# A helical minibinder against the strand face of ribosomal protein uS5

An exposed protein surface that mixes hydrophobic side chains, charges and free backbone groups poses an awkward chemical problem: a binder must cover the nonpolar patches without leaving polar groups stripped of water and unpaired. The site studied here, on the bacterial small ribosomal subunit protein uS5, was such a surface, formed by strands, a glycine-rich loop and an adjoining helix. All effects on binding described below, and the structures used to explain them, were predicted by computation, and none was measured.

Target sequence: MIQTRHKGEYEEKVLDLRRVTRVVAGGKRFRFRATLVLGNGKGKVGVGVSKGLDVADAIRKAKTDANKNMMEVPMKDRTIPHEVYAKYSAARVLIKPAVKGHGLRAGGAVRSVLLLAGVKDATAKVLGRTSNKLTNALAAIEALKQLRNLRTEERKNSITQEPKNDATTSITDKS

Starting binder sequence: DSRYSRRMREEIREELEPMIEEIEEEFEEMKGSSREEFREFSEEAYEVMRSFERLGVLPRRTRREVRRFKRELRRVIQ

Structure prediction before any mutation:
Amino acid sequence: MIQTRHKGEYEEKVLDLRRVTRVVAGGKRFRFRATLVLGNGKGKVGVGVSKGLDVADAIRKAKTDANKNMMEVPMKDRTIPHEVYAKYSAARVLIKPAVKGHGLRAGGAVRSVLLLAGVKDATAKVLGRTSNKLTNALAAIEALKQLRNLRTEERKNSITQEPKNDATTSITDKS
Amino acid sequence: DSRYSRRMREEIREELEPMIEEIEEEFEEMKGSSREEFREFSEEAYEVMRSFERLGVLPRRTRREVRRFKRELRRVIQ
Repeated sequence: MIQTRHKGEYEEKVLDLRRVTRVVAGGKRFRFRATLVLGNGKGKVGVGVSKGLDVADAIRKAKTDANKNMMEVPMKDRTIPHEVYAKYSAARVLIKPAVKGHGLRAGGAVRSVLLLAGVKDATAKVLGRTSNKLTNALAAIEALKQLRNLRTEERKNSITQEPKNDATTSITDKS
Repeated sequence: DSRYSRRMREEIREELEPMIEEIEEEFEEMKGSSREEFREFSEEAYEVMRSFERLGVLPRRTRREVRRFKRELRRVIQ
């Protein structure tokens, strides 16, 4: 049973906490929406959002959601391997690698995502006009997911390196 | 709650303080609504203020303000 390893493995950050009103038969009810980032500072990061009846409940549920959404960020020392760009709803985020010592130059929710992911040197720009912290954080996540695609592109490039592969018949195939 | 780091406690506090202010302003506006609506709002706000206190993130001055506001809410609920 995986009970876990816990000891300071993940840091948490509240990106947004809002009161929402729900109209029910007896009048207005207050509910809360929490948006959180979790990360280990070593290439794992996730964003979560949930509603709850009180703030503690919303945060607890959002933490569970962020855990479910954890992703691995390909890292190159203190930075990411290449420039990435993504959209999520109206949010648009561009993230560029930077040299050692540059520092993390990013603001808002995007900074929180990169910081908890462990990105120490990078520049990020929020190109969309929205200030929605959830969608900006999710755009950063979508951009970071593109870093895995570089490995797939590298694999494609390596097969163009040899002109002969066709010689071995197509058939065999085994697994 | 001691489960939250010092930074996270500060982040929660910064989000709660304007919320408390908004709820206090809404309370003043609700004085002009029906007695039943005002009572229901006050009951909900009271429980919300209790839940904020239980988080353990409010500074001393804000805790005093919340306690004072809770007394006001209680007068309406009664």

The 78-residue binder engaged the site with two helices. Helix 1 ran along the target strand from E12 to R19, while helix 2 lay over target F30, F32 and V55. Each variant was made from, and compared with, the current lead, initially the starting design.

## The surface around target F30, F32 and V55

The helix 2 edit S51→M gave a poorer predicted binder. Serine had rested against target D54, whereas methionine also reached F32 and V55. The added contacts did not explain the loss, although the longer side chain may have crowded the interface.

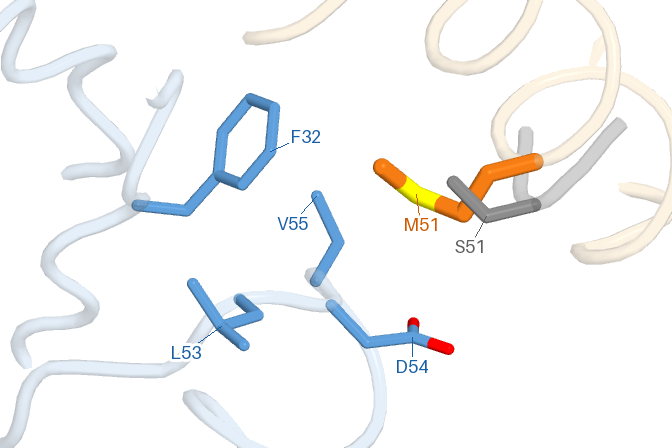
Binder S51→M with target F32, L53, D54 and V55, showing the old side chain in gray, the new one in orange and target residues in blue. Each close-up shows one of several predicted models, with close polar atoms joined by dashes; a bond that most other predictions lack is treated as absent in the text.

With E44→W, also in helix 2, predicted affinity fell sharply. Glutamate had lain against target R29 and F30 and hydrogen-bonded to the F30 backbone. The variant could not be placed reliably on the target, plausibly because a bulky indole could not reproduce that polar attachment.

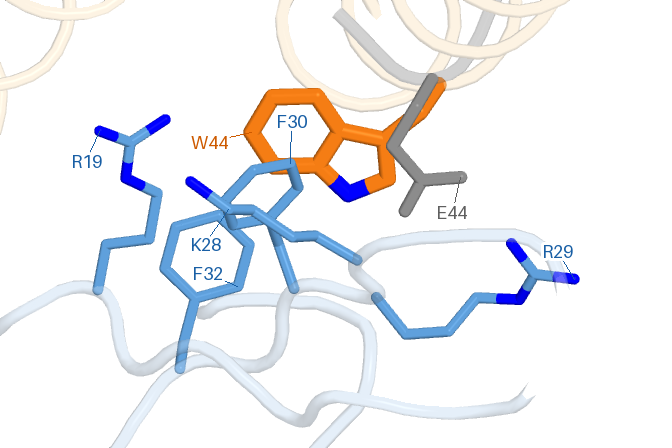
Binder E44→W with target R19, K28, R29, F30 and F32.

In helix 1, L16→K was predicted to be strongly deleterious. Leucine had only grazed target L17 and V55, yet with lysine the binding arrangement became uncertain. A charge may have been costly in these nonpolar surroundings.

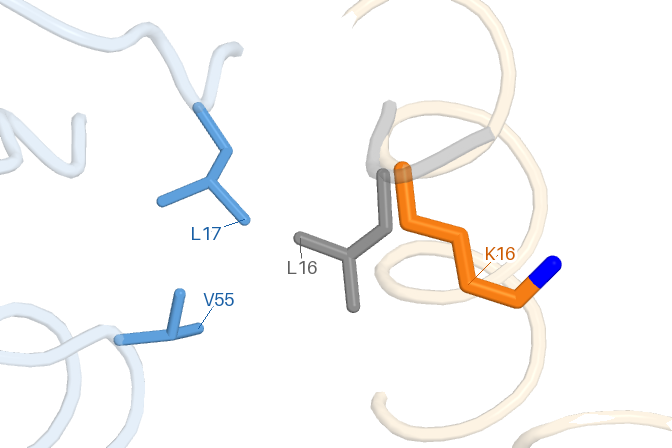
Binder L16→K beside target L17 and V55.

L16→N brought a large predicted loss, again without a well-defined complex. Since asparagine is neutral, charge alone could not account for both results. Leucine's hydrophobicity may have supported the binder's own packing, despite its scant contact with the target.

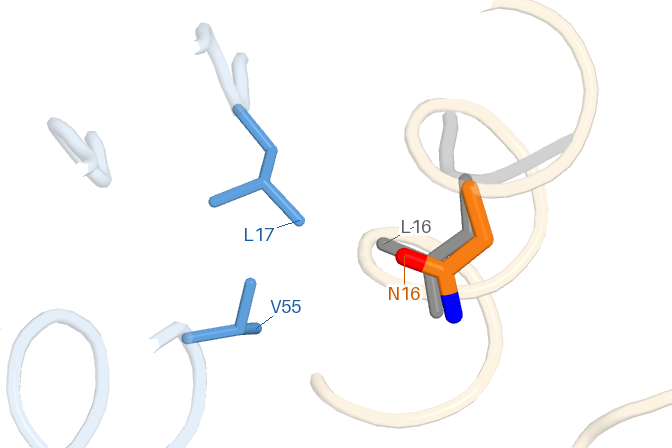
Binder L16→N, superimposed on the earlier design's pose, beside target L17 and V55.

## The target strand and the contacts of helix 2

Predicted affinity rose with E15→F in helix 1. Glutamate had touched target L17 while sitting near the like charge of D16. Phenylalanine extended across target V14, L15, D16 and L17, and binder Y4 gained contact with target I59. Relief of repulsion and broader packing probably both contributed, and this variant became the current lead.

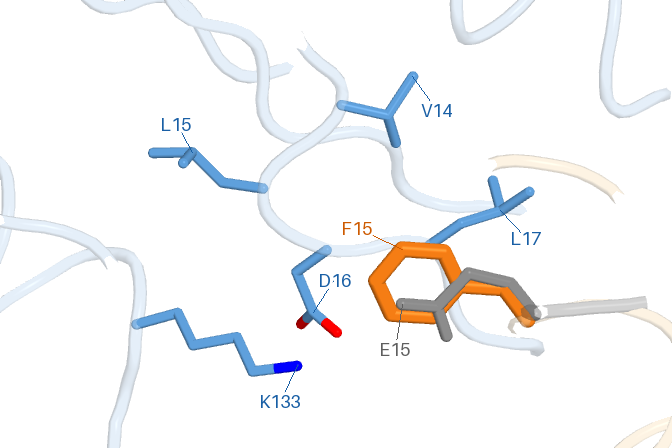
Binder E15→F with target V14, L15, D16, L17 and K133.

On this background, S51→M was expected to hurt considerably. Methionine again met target F32, D54 and V55, where serine only brushed D54. Neighbouring binder F52 lost its contact with target V55, suggesting competition for the same space.

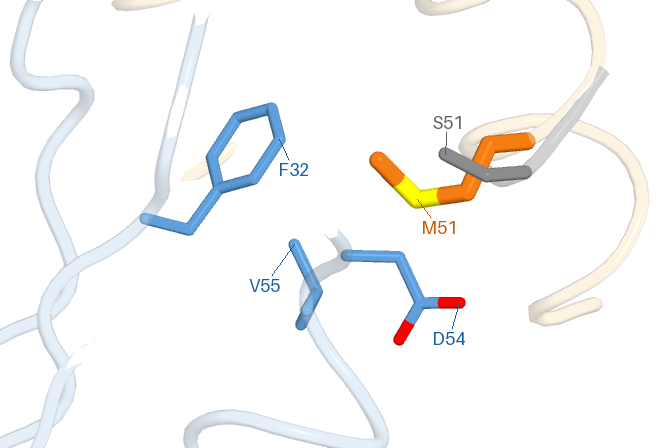
Binder S51→M with target F32, D54 and V55.

The helix 2 edit E40→D was predicted to be neutral and was not retained. Aspartate kept the negative charge but scarcely reached target G26, against which glutamate had rested. That loop contact apparently contributed little.

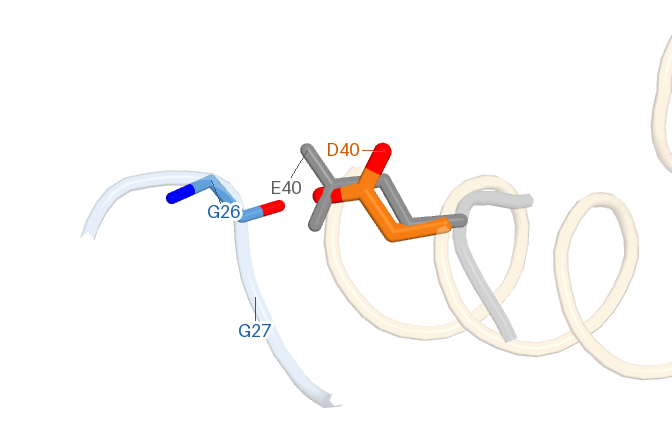
Binder E40→D beside target G26 and G27.

F52→W produced a much poorer predicted binder. Both rings contacted target F32 and V55 from helix 2. Elsewhere, binder E44 gained contact with target K28 and a hydrogen bond to the R29 backbone, and binder A45 met target F30. These additions left the loss unexplained, though the larger ring may have altered how the helix sat.

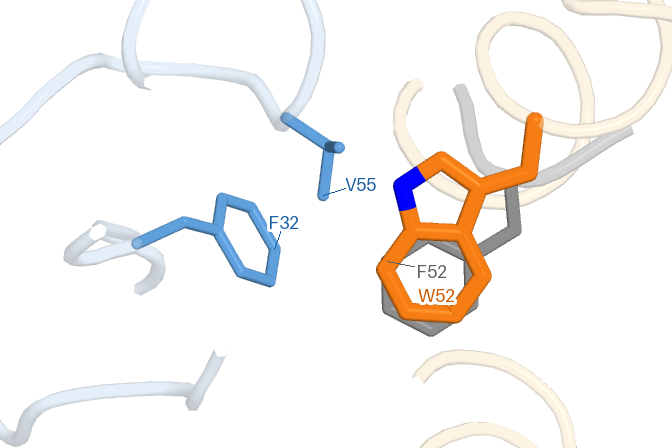
Binder F52→W with target F32 and V55.

Back in helix 1, F15→Y lowered predicted affinity. Tyrosine remained against target V14, D16 and L17, exchanged packing with L15 for a hydrogen bond to its backbone, and also bonded to target K133. The new bonds may not have repaid the cost of removing water from the hydroxyl.

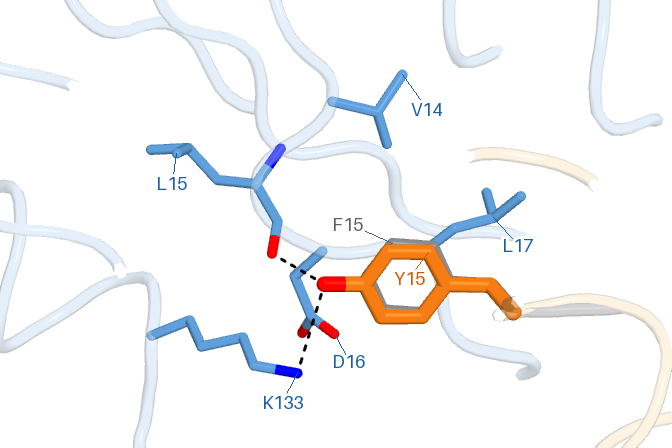
Binder F15→Y with target V14, L15, D16, L17 and K133.

## The glycine-rich loop and target D54

E40→Q was predicted to be beneficial and joined F15 in the current lead. Where glutamate had simply touched target G26, glutamine hydrogen-bonded to its backbone. An amide can donate such a bond and is easier to desolvate than a carboxylate, so either property could have mattered.

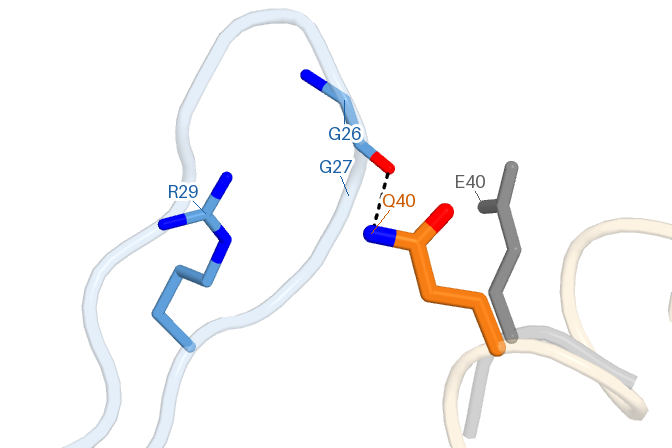
Binder E40→Q with target G26, G27 and R29.

Applied to this lead, S51→M caused a steep fall in predicted affinity. A glancing contact with target D54 once more gave way to packing against F32, D54 and V55. The consistent direction across backgrounds suggested that methionine fitted this position poorly, however much surface it reached.

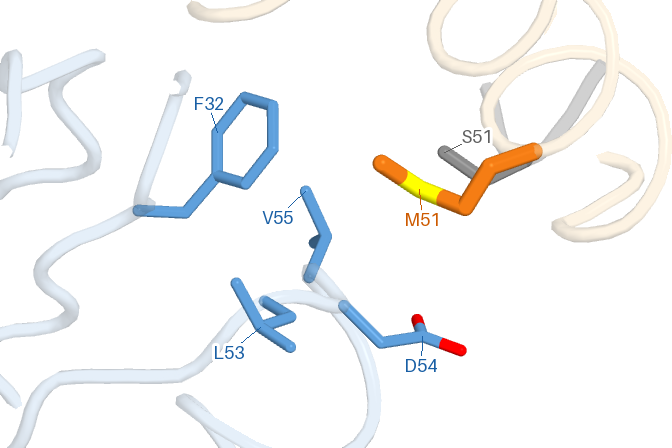
Binder S51→M with target F32, L53, D54 and V55.

## The strand edge at target V14 and the aromatic patch

The helix 1 edit E11→F was expected to hurt badly. Binder E11 had lain against target K13 and hydrogen-bonded to the V14 backbone, whereas phenylalanine contacted target V14, L17 and I59. Binder M8 lost target E12 and V14, and binder I12 lost target I59. Target D54 gained a contact with binder S51 and a salt bridge with binder R54, but these apparently could not offset the disruption along helix 1.

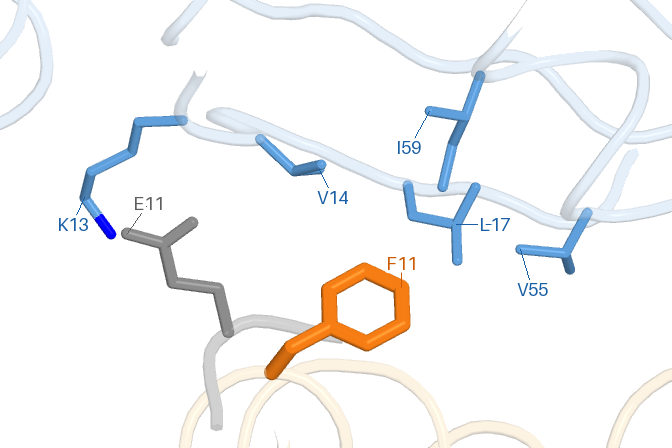
Binder E11→F with target K13, V14, L17, V55 and I59.

V48→T, in helix 2, yielded a predicted gain and was carried forward. Valine had touched target F30 and F32, while the similarly sized but more polar threonine touched only F32. Meanwhile, binder Q40 moved its backbone hydrogen bond from target G26 to K28 and settled against G27 and K28. The benefit may therefore have arisen indirectly, through a better fit at the loop.

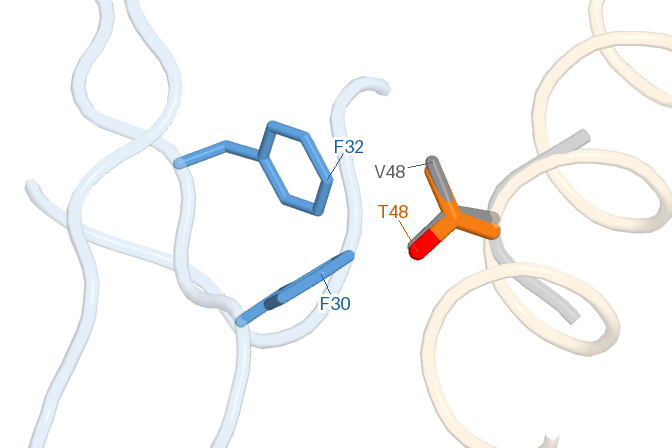
Binder V48→T with target F30 and F32.

Predicted affinity dropped markedly with I12→Y in helix 1. Tyrosine kept isoleucine's contact with target I59 and added V14, and binder R54 formed a salt bridge with target D54. However, binder Y4 lost target I59, while target V14 lost both its packing with binder M8 and its backbone hydrogen bond with binder E11. The ring seemed to gain its place at its neighbours' expense.

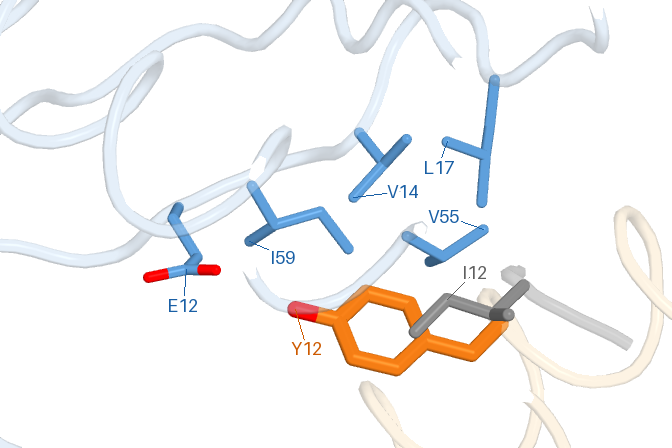
Binder I12→Y with target E12, V14, L17, V55 and I59.

The charge reversal E11→K was predicted to be highly deleterious. In the current lead, binder E11 lay against target K13, formed a salt bridge with it and hydrogen-bonded to the V14 backbone. Lysine merely skimmed V14. Together with the phenylalanine result, this pointed to a need for the carboxylate, which can both accept a hydrogen bond and pair with a positive charge.

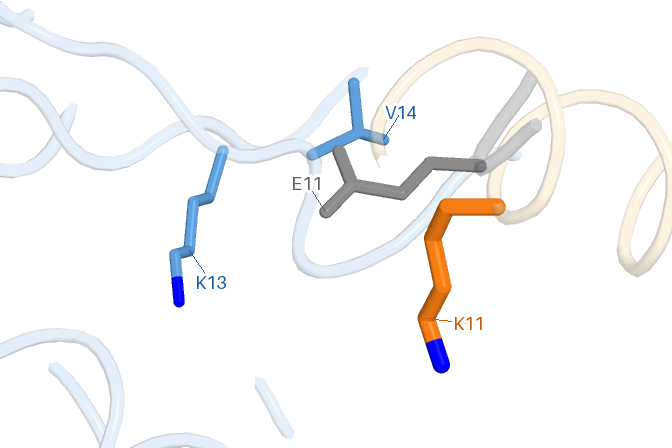
Binder E11→K beside target K13 and V14.

## Around target F32 and the loop

F52→I made a poorer predicted binder. Isoleucine kept no consistent contact with the target, whereas phenylalanine had spanned F32 and V55. New packing between binder L16 and target L17 did not compensate. With tryptophan also disfavoured, phenylalanine appeared to offer sufficient reach without excess bulk.

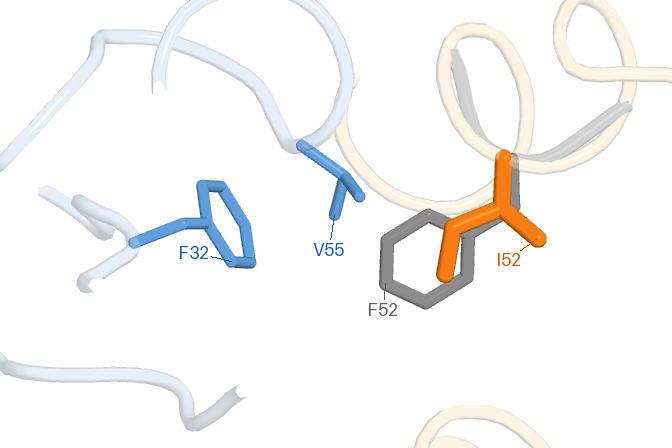
Binder F52→I with target F32 and V55.

Q40→L left predicted affinity essentially unchanged, and glutamine was kept. Leucine only brushed target G26 and G27, giving up glutamine's packing against G27 and K28 and its bond to the K28 backbone. That bond thus seemed dispensable. Absence of negative charge fitted the whole series at this position better, although the contacts did not show why.

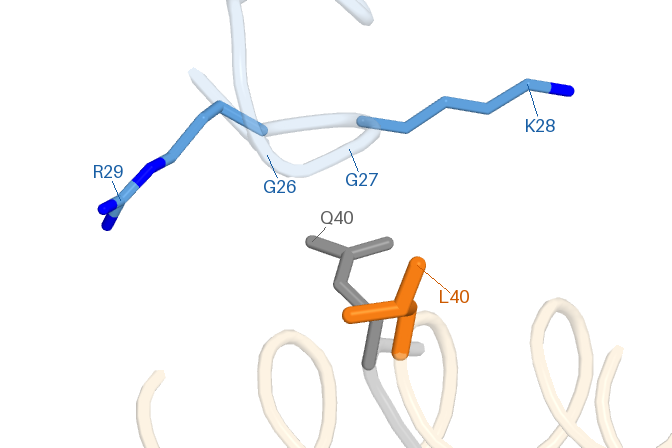
Binder Q40→L with target G26, G27, K28 and R29.

A large predicted loss followed M19→F in helix 1. Both side chains contacted target L17, R18, R19 and F32, and binder I23 gained target F30. However, contacts disappeared between binder Y4, F15 and Q40 and target I59, L15 and G27, respectively. A rigid ring in place of flexible methionine may have shifted the whole binder.

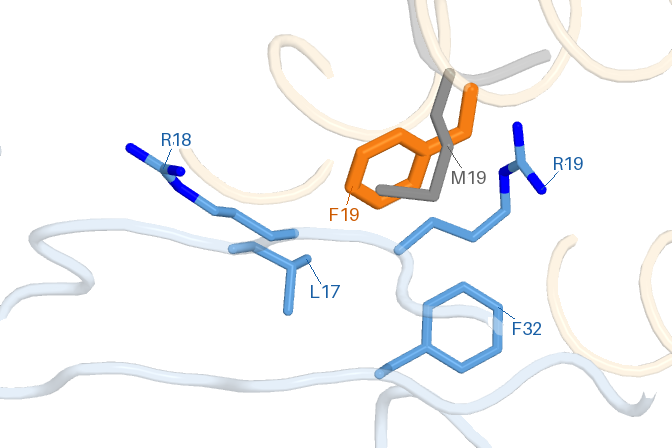
Binder M19→F with target L17, R18, R19 and F32.

## The interface as a whole

The best design carried E15→F/E40→Q/V48→T. It was a far better predicted binder than the starting design, and its interface was modelled with confidence.

Final binder sequence: DSRYSRRMREEIREFLEPMIEEIEEEFEEMKGSSREEFRQFSEEAYETMRSFERLGVLPRRTRREVRRFKRELRRVIQ

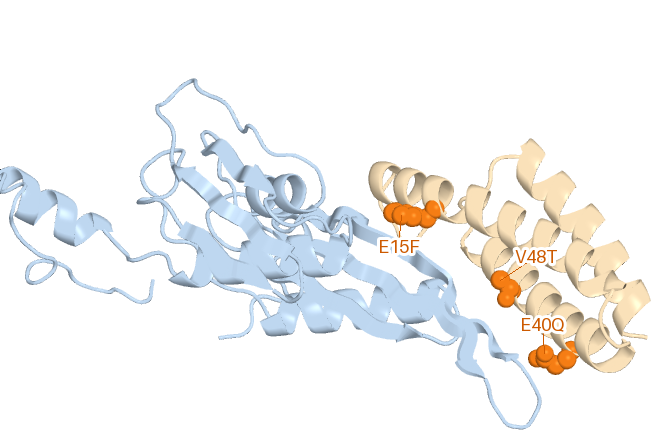
The whole final complex, with the target in pale blue, the binder in pale orange and the side chains changed by E15→F/E40→Q/V48→T as orange spheres.

Along binder helix 1, the predictions favoured glutamate at position 11 to engage target K13 and the V14 backbone, phenylalanine at 15 to cover the strand, and flexible methionine at 19 to reach target F32. Aliphatic side chains were preferred at 12 and 16. Binder R7 formed a salt bridge with target E11, as binder E22 and E26 did with target R19, but these positions were never varied.

Along helix 2, they favoured an uncharged residue at 40, glutamate at 44 against target R29 and the F30 backbone, threonine at 48, a small serine at 51, and phenylalanine at 52 across target F32 and V55. They argued against an acid beside target D16, a hydroxyl on the ring at binder position 15, polar residues at 16, and loss of the glutamates at 11 and 44. Added bulk at binder positions 12, 19, 51 and 52 was consistently disfavoured, even when the larger side chain preserved or extended its own contacts.